Designing a minibinder against the nucleoid protein HU alpha subunit

A phenylalanine on a target helix, with a glutamate one turn before it and an arginine one turn after, is the most distinctive residue of this site. The target is the alpha subunit of HU, a DNA-binding nucleoid protein from Gammaproteobacteria, and the binder is a helical minibinder of 64 residues. Every structure and binding outcome here comes from computation, and none has been measured.

Target sequence: MRKAELVAAVAATTGLGRTQAGHVLNIVLDEIMFALERGETVSLPGFGSFSRRHRAGRTGRNPQTGEEMQIAAGYAVVFRPGKQLKDAVVQD

Starting binder: MSNAELLMFFIEKMKKEGYEKEAIATVKKYREIYKEYGFSRDKIIKRLLGAVVIVFAALMAERQ

Here is the predicted structure of the unmutated complex.
Amino acid sequence: MRKAELVAAVAATTGLGRTQAGHVLNIVLDEIMFALERGETVSLPGFGSFSRRHRAGRTGRNPQTGEEMQIAAGYAVVFRPGKQLKDAVVQD
Amino acid sequence: MSNAELLMFFIEKMKKEGYEKEAIATVKKYREIYKEYGFSRDKIIKRLLGAVVIVFAALMAERQ
Repeated sequence: MRKAELVAAVAATTGLGRTQAGHVLNIVLDEIMFALERGETVSLPGFGSFSRRHRAGRTGRNPQTGEEMQIAAGYAVVFRPGKQLKDAVVQD
Repeated sequence: MSNAELLMFFIEKMKKEGYEKEAIATVKKYREIYKEYGFSRDKIIKRLLGAVVIVFAALMAERQ
């Protein structure tokens, strides 16, 4: 599914024109990104949650050379699917 | 439609679905948060629109 097809579905569901539906979709995506930049979780009960997970730096090994190396601390985006989303995937 | 008009559009849809208290709570909470960031009035309205639509989508999905 391309973004334009998703925009069309939003327009049909909300009664908005496609331009406004696309605008609203972009604003929602931007708001999710902004929340994660702040370290806030976006919870959509029934669908799932978006969060930012901090991981500490650690010492690891280069899989090609076997040498010890430092793996920098960082952040990862995590999506945790909710029950309704998981159930929808297995139905049929 | 302006961002302000879109915000009102979605607030009215929330009221129609029985989520008026949730709409009010969302606007109050996030308006204070966004004011603390020093955002302009127009940017606060844009951010509020995103927050309201996210909350509304979550409430509608949970109702299924």

At the start, binder helix 1 lies against target T14, L16, H23 and V24. Helix 2 and the following loop meet target E31, F34, R38 and E40, while helix 3 runs across target I27 and V28 toward L44 and P45. Each design makes substitutions in the running best, initially the starting binder. Residues belong to the binder unless marked as the target's.

Design 1 is L6Y+F9Q+K13E+E62D, and predicted binding is greatly reduced. Beforehand, L6 and F9 cover target L16, K13 hydrogen-bonds to the backbone of target T14, and E62 rests on target P45. The variant has no reliable placement, perhaps because the more polar side chains at 6 and 9 suit a leucine surface poorly.

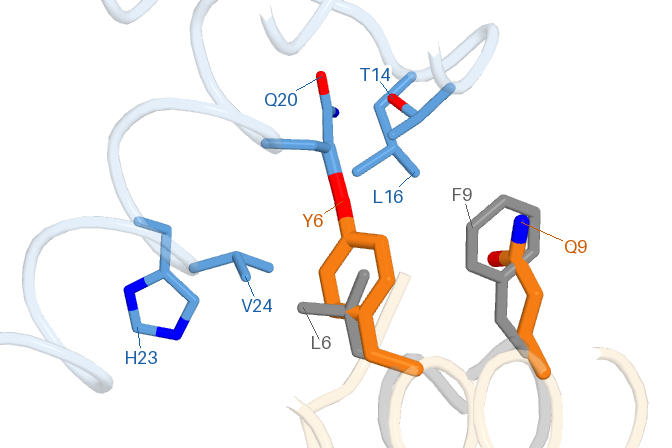
L6Y and F9Q near target L16, Q20 and V24, with old side chains in gray, new ones in orange and target residues in blue. Only one of the repeated predictions is pictured each time, with dashes for its possible hydrogen bonds; the text counts only contacts that most of the models share.

Design 2, N3P+F10Y+G50A+E62K, is much less likely to bind, by the model. Proline lacks the amide with which N3 hydrogen-bonds to target H23, and tyrosine adds a hydroxyl where F10 meets target T14, L16 and V24. Either could be costly, but the new complex is too uncertain to tell.

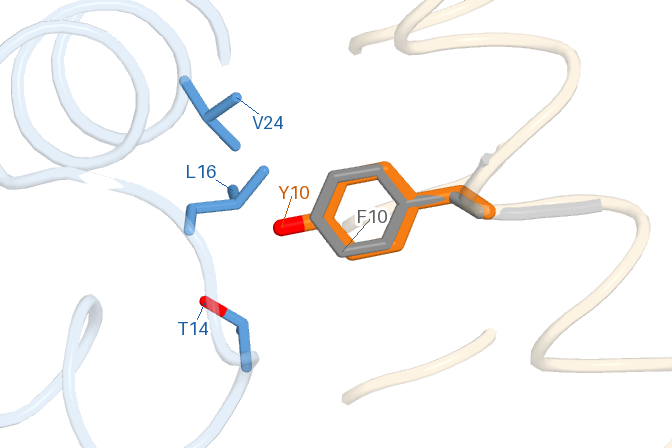
F10Y beside target T14, L16 and V24.

With K46E+M60E in design 3, predicted binding is improved. Position 46 in helix 3 lies against target I27 as either lysine or glutamate, and position 60 has no lasting contact in either form. The added negative charge may suit a basic DNA-binding protein, though the contacts do not explain the gain. Both substitutions enter the running best.

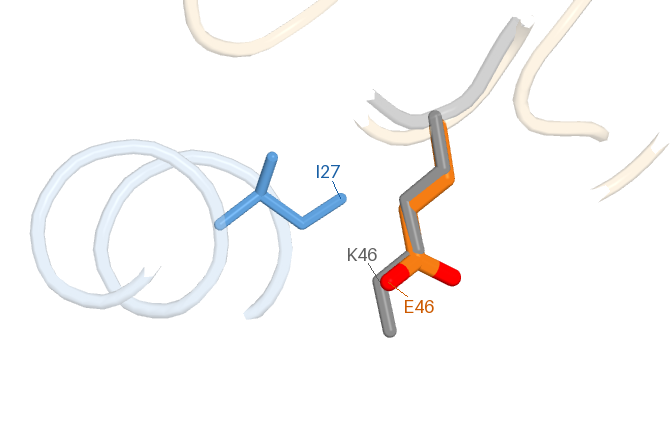
K46E beside target I27.

Design 4 makes E46R+G50K, which sharply reduces predicted binding. E46 touches target I27, and G50 just grazes target I27, V28 and E31. No dependable pose emerges. A lysine may not fit where glycine lets the helices approach closely, and both substitutions add positive charge.

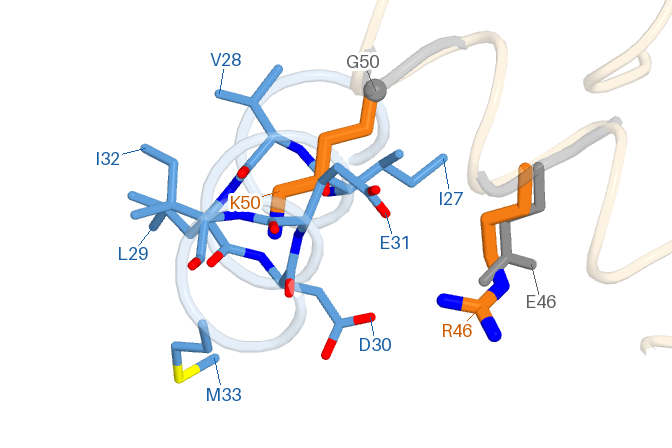
G50K and E46R along the target helix bearing I27, V28, D30 and E31.

L49V+A61G makes design 5 more likely to bind, by the model. The smaller V49 keeps the contact with target I27, while G61 gives up a backbone hydrogen bond to target Q84 and only brushes target P45. Elsewhere, E46 reaches target H23 and R47 hydrogen-bonds to the backbone of target D30, as V53 leaves target V24 and A58 eases off target L44. This suggests that helix 3 settles a little differently, through either substitution or both. The pair is carried forward.

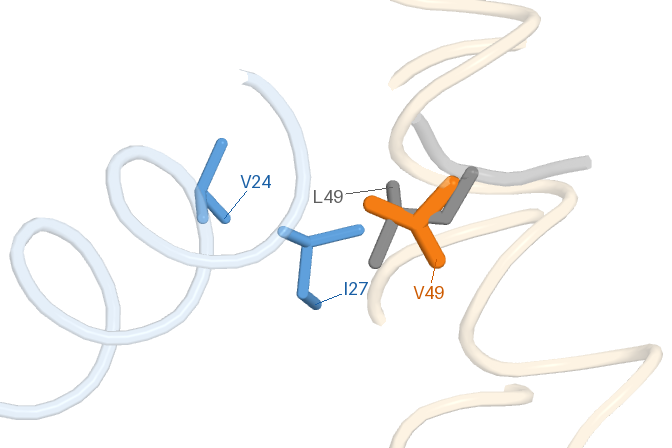
L49V near target V24 and I27.

In design 6, L6F+K13Y+K29N+R47N, predicted binding falls steeply. R47 forms a salt bridge with target E31 and leans on target F34, roles that a short, neutral asparagine is unlikely to fill. Phenylalanine may also crowd the place of L6 among target L16, Q20 and V24. The model cannot place the variant with confidence.

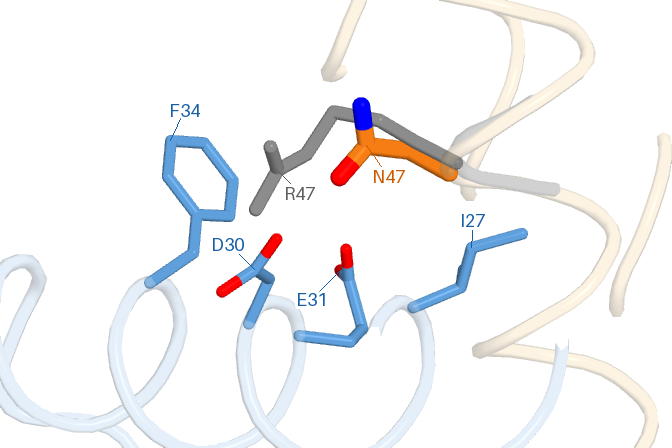
R47N near target D30, E31 and F34.

Design 7 carries E36K+R41E+D42E+I45T and improves predicted binding. None of these positions holds a steady target contact before or after, and R47 loses its hydrogen bond to target D30, so the contacts leave the gain unexplained. An effect on the binder's surface charge or its own helices is possible. This design becomes the running best.

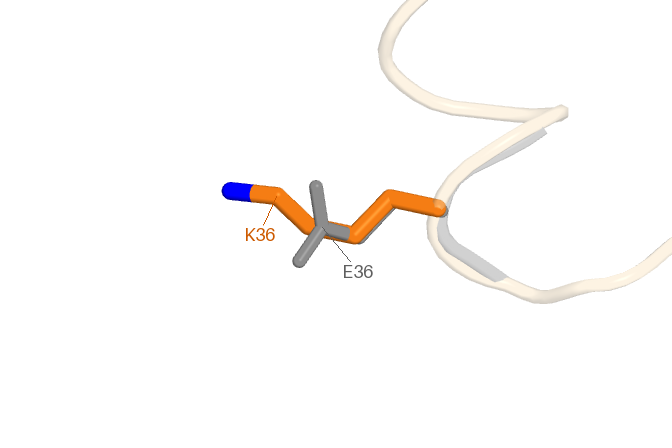
E36K, with no target residue near enough to draw.

Design 8, L6E+F9V+V53F+I54Y, is far less likely to bind, by the model. It puts a charge and a shorter side chain where L6 and F9 cover target L16, and large rings where V53 and I54 meet target V28. Its pose is unresolved, but poorer packing in helix 1 and crowding in helix 3 are both plausible.

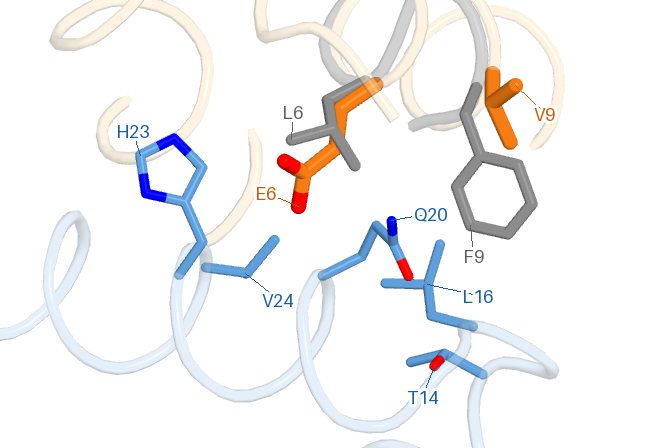
L6E and F9V near target L16, Q20 and V24.

For design 9, Y34V+A58P, predicted binding is greatly reduced. Y34 hydrogen-bonds to target E31 and lies against target F34, and valine has neither its hydroxyl nor its ring. Proline may also distort helix 3 where A58 skims target S43, L44 and P45. No trustworthy complex is predicted.

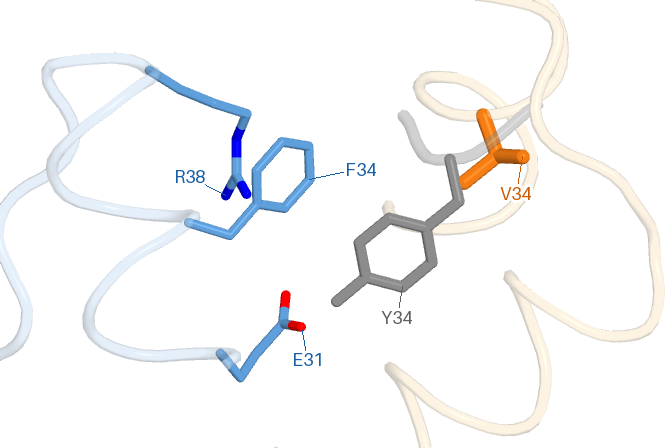
Y34V near target E31, F34 and R38.

Design 10 introduces F39Y+A58E, and predicted binding drops sharply. The loop residue F39 sits against target F34, which Y39 only grazes. E58 gains contact with target P45, but Y30 loses its hydrogen bond to target E40 and I33 comes off target R38. The loosening around helix 2 appears to outweigh the new contact.

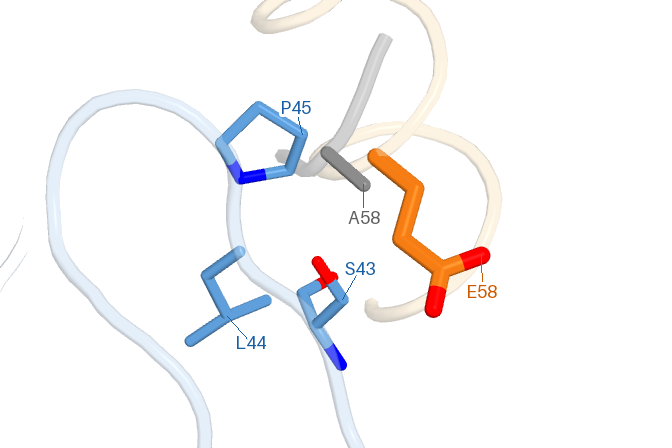
A58E beside target S43, L44 and P45.

F39V+I54S leaves design 11 much less likely to bind, by the model. Both substitutions shrink interface side chains, F39 on target F34 and I54 on target V28 and E31. The variant finds no convincing pose, probably because too much nonpolar contact is removed.

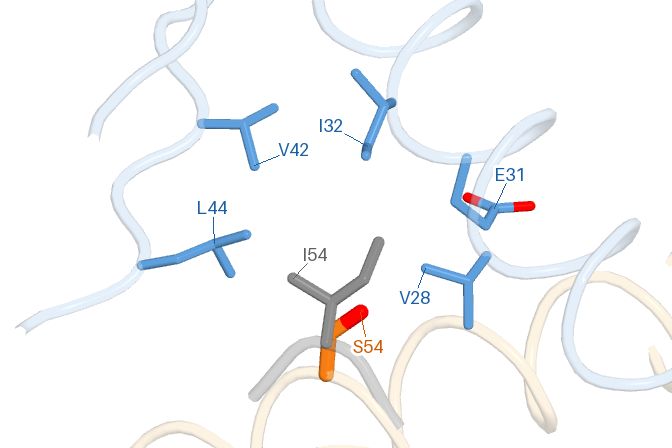
I54S among target V28, E31, I32, V42 and L44.

Design 12 combines F9W+Y37R+R47L+A58F, with a large reduction in predicted binding. Leucine cannot keep the salt bridge from R47 to target E31. Y37 lies on target F34 and R38, so an arginine there would face a like charge. These are only candidate causes, since the new contacts cannot be assigned.

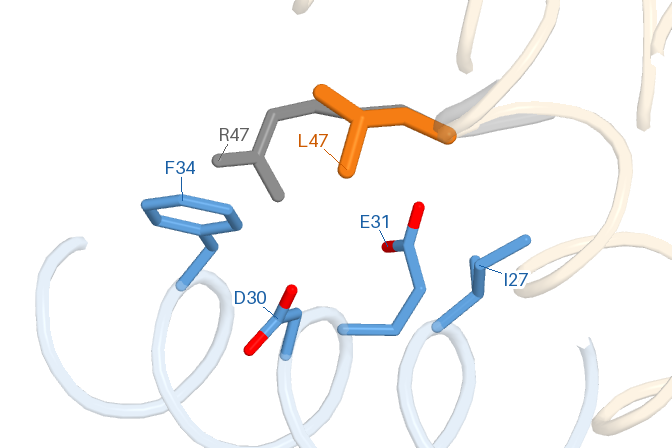
R47L near target I27, D30, E31 and F34.

In design 13, Y34N+R47Y, predicted binding is reduced, though less severely. N34 has no steady contact, whereas Y34 engages target E31 and F34. Y47 rests on target D30 and F34 but lacks the salt bridge. Y30 switches its hydrogen bond from target E40 to target E31, and K29 pairs with target E40 while nearing the like charge of target R38. M1 also leaves target L16, and E46 leaves target H23. The rearranged contacts seem to compensate only in part.

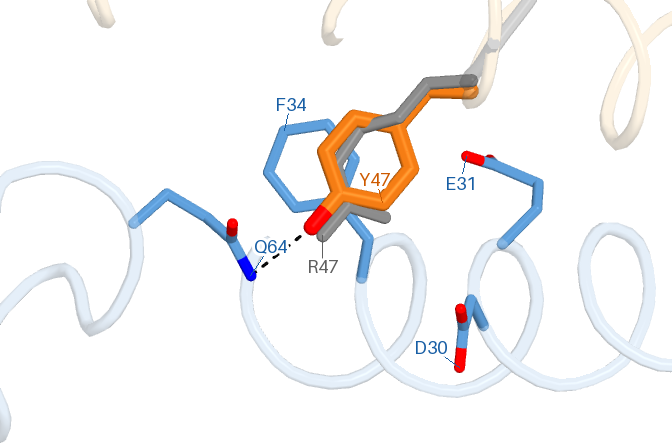
R47Y with target D30, E31, F34 and Q64.

Design 14, Y37K+I54F, is far less likely to bind, by the model. Lysine replaces the ring lying on target F34 and R38 with a positive charge, and phenylalanine may be too bulky for the place of I54 against target V28 and E31. The resulting pose is uncertain, and neither substitution is isolated.

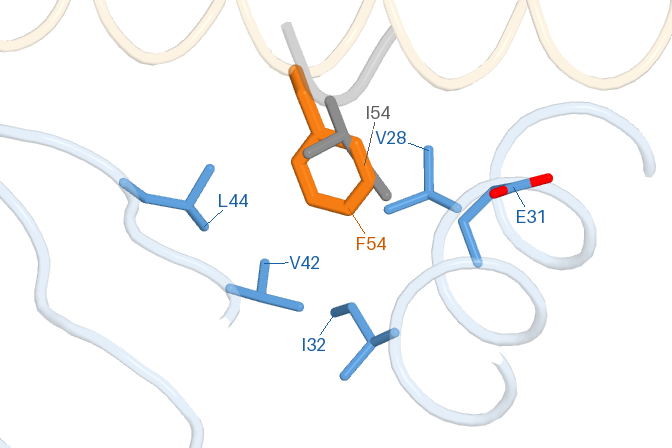
I54F among target V28, E31, I32, V42 and L44.

With N3M+F10T+F39L+E46K, design 15 has greatly reduced predicted binding. It removes the amide that bonds to target H23, the F10 ring on target L16 and V24, and the F39 ring on target F34, and no clear pose remains. The starting binder docks with lysine at 46, so that reversal is unlikely to be the whole cause.

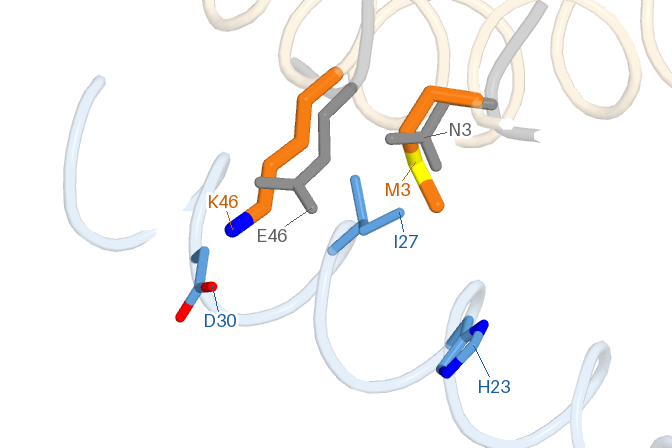
E46K and N3M near target H23, I27 and D30.

Design 16 is F9L+A57Y, and predicted binding is much reduced. A57 hardly reaches target L44, while Y57 lies against target L44 and F47. At the other end of the site, however, L9 only brushes target L16, and M1, L6 and F10 all lose their packing on it. The added contact apparently does not repay uncovering that leucine.

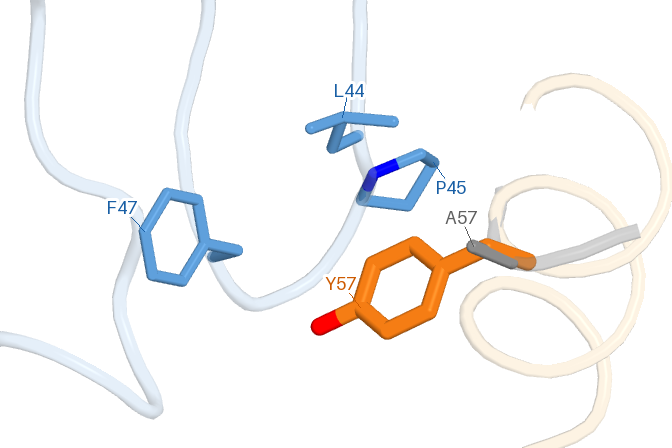
A57Y beside target L44, P45 and F47.

Y37A+E46A+G61A+E62K makes design 17 much less likely to bind, by the model. The alanines strip away side chains that meet target F34 and R38 at position 37 and target H23 and I27 at position 46, and the charge beside target P45 is reversed. Lost packing is a reasonable inference, although there is no reliable structure to check it against.

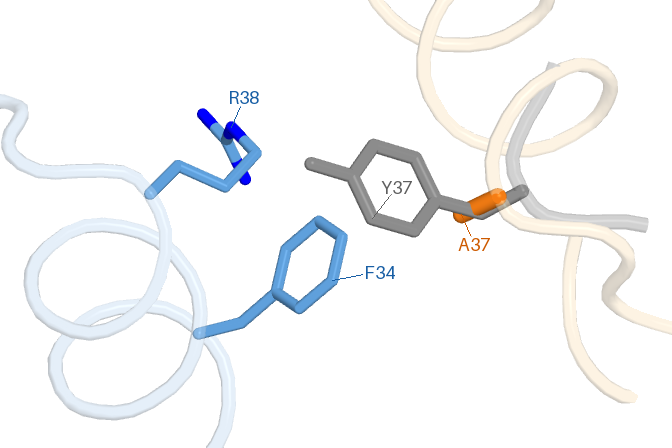
Y37A near target F34 and R38.

The best overall is design 7, which carries K46E+M60E, L49V+A61G and E36K+R41E+D42E+I45T. Its predicted binding is greatly improved over the start, and its interface is modelled with confidence.

Final binder: MSNAELLMFFIEKMKKEGYEKEAIATVKKYREIYKKYGFSEEKITERLVGAVVIVFAALEGERQ

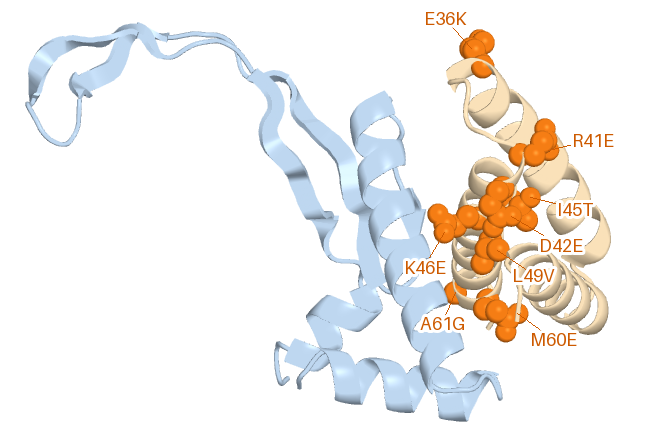
The whole final complex, with the target in pale blue, the binder in pale orange and side chains that differ from the start as orange spheres.

The predictions favor a binder that surrounds target F34 with aromatic side chains at 34, 37 and 39, and that meets target E31 with a hydrogen bond from Y34 and a salt bridge from R47. They also favor nonpolar cover for target L16 and V24 from L6, F9 and F10, and compact aliphatic residues at 49, 53 and 54, around a glycine at 50, against target I27 and V28. At the rim, N3 and Y30 supply hydrogen bonds to target H23 and E40, and the best design has glutamates at 46 and 62.

Because substitutions always come in groups, each single-position preference is an inference. Taken together, the predictions disfavor polar or smaller residues on the nonpolar patches, bulky ones at 50, 53 and 54, a positive charge facing target R38, and proline within helix 3. They also disfavor new contacts near target L44 and P45 that come at the expense of those on target L16 or F34.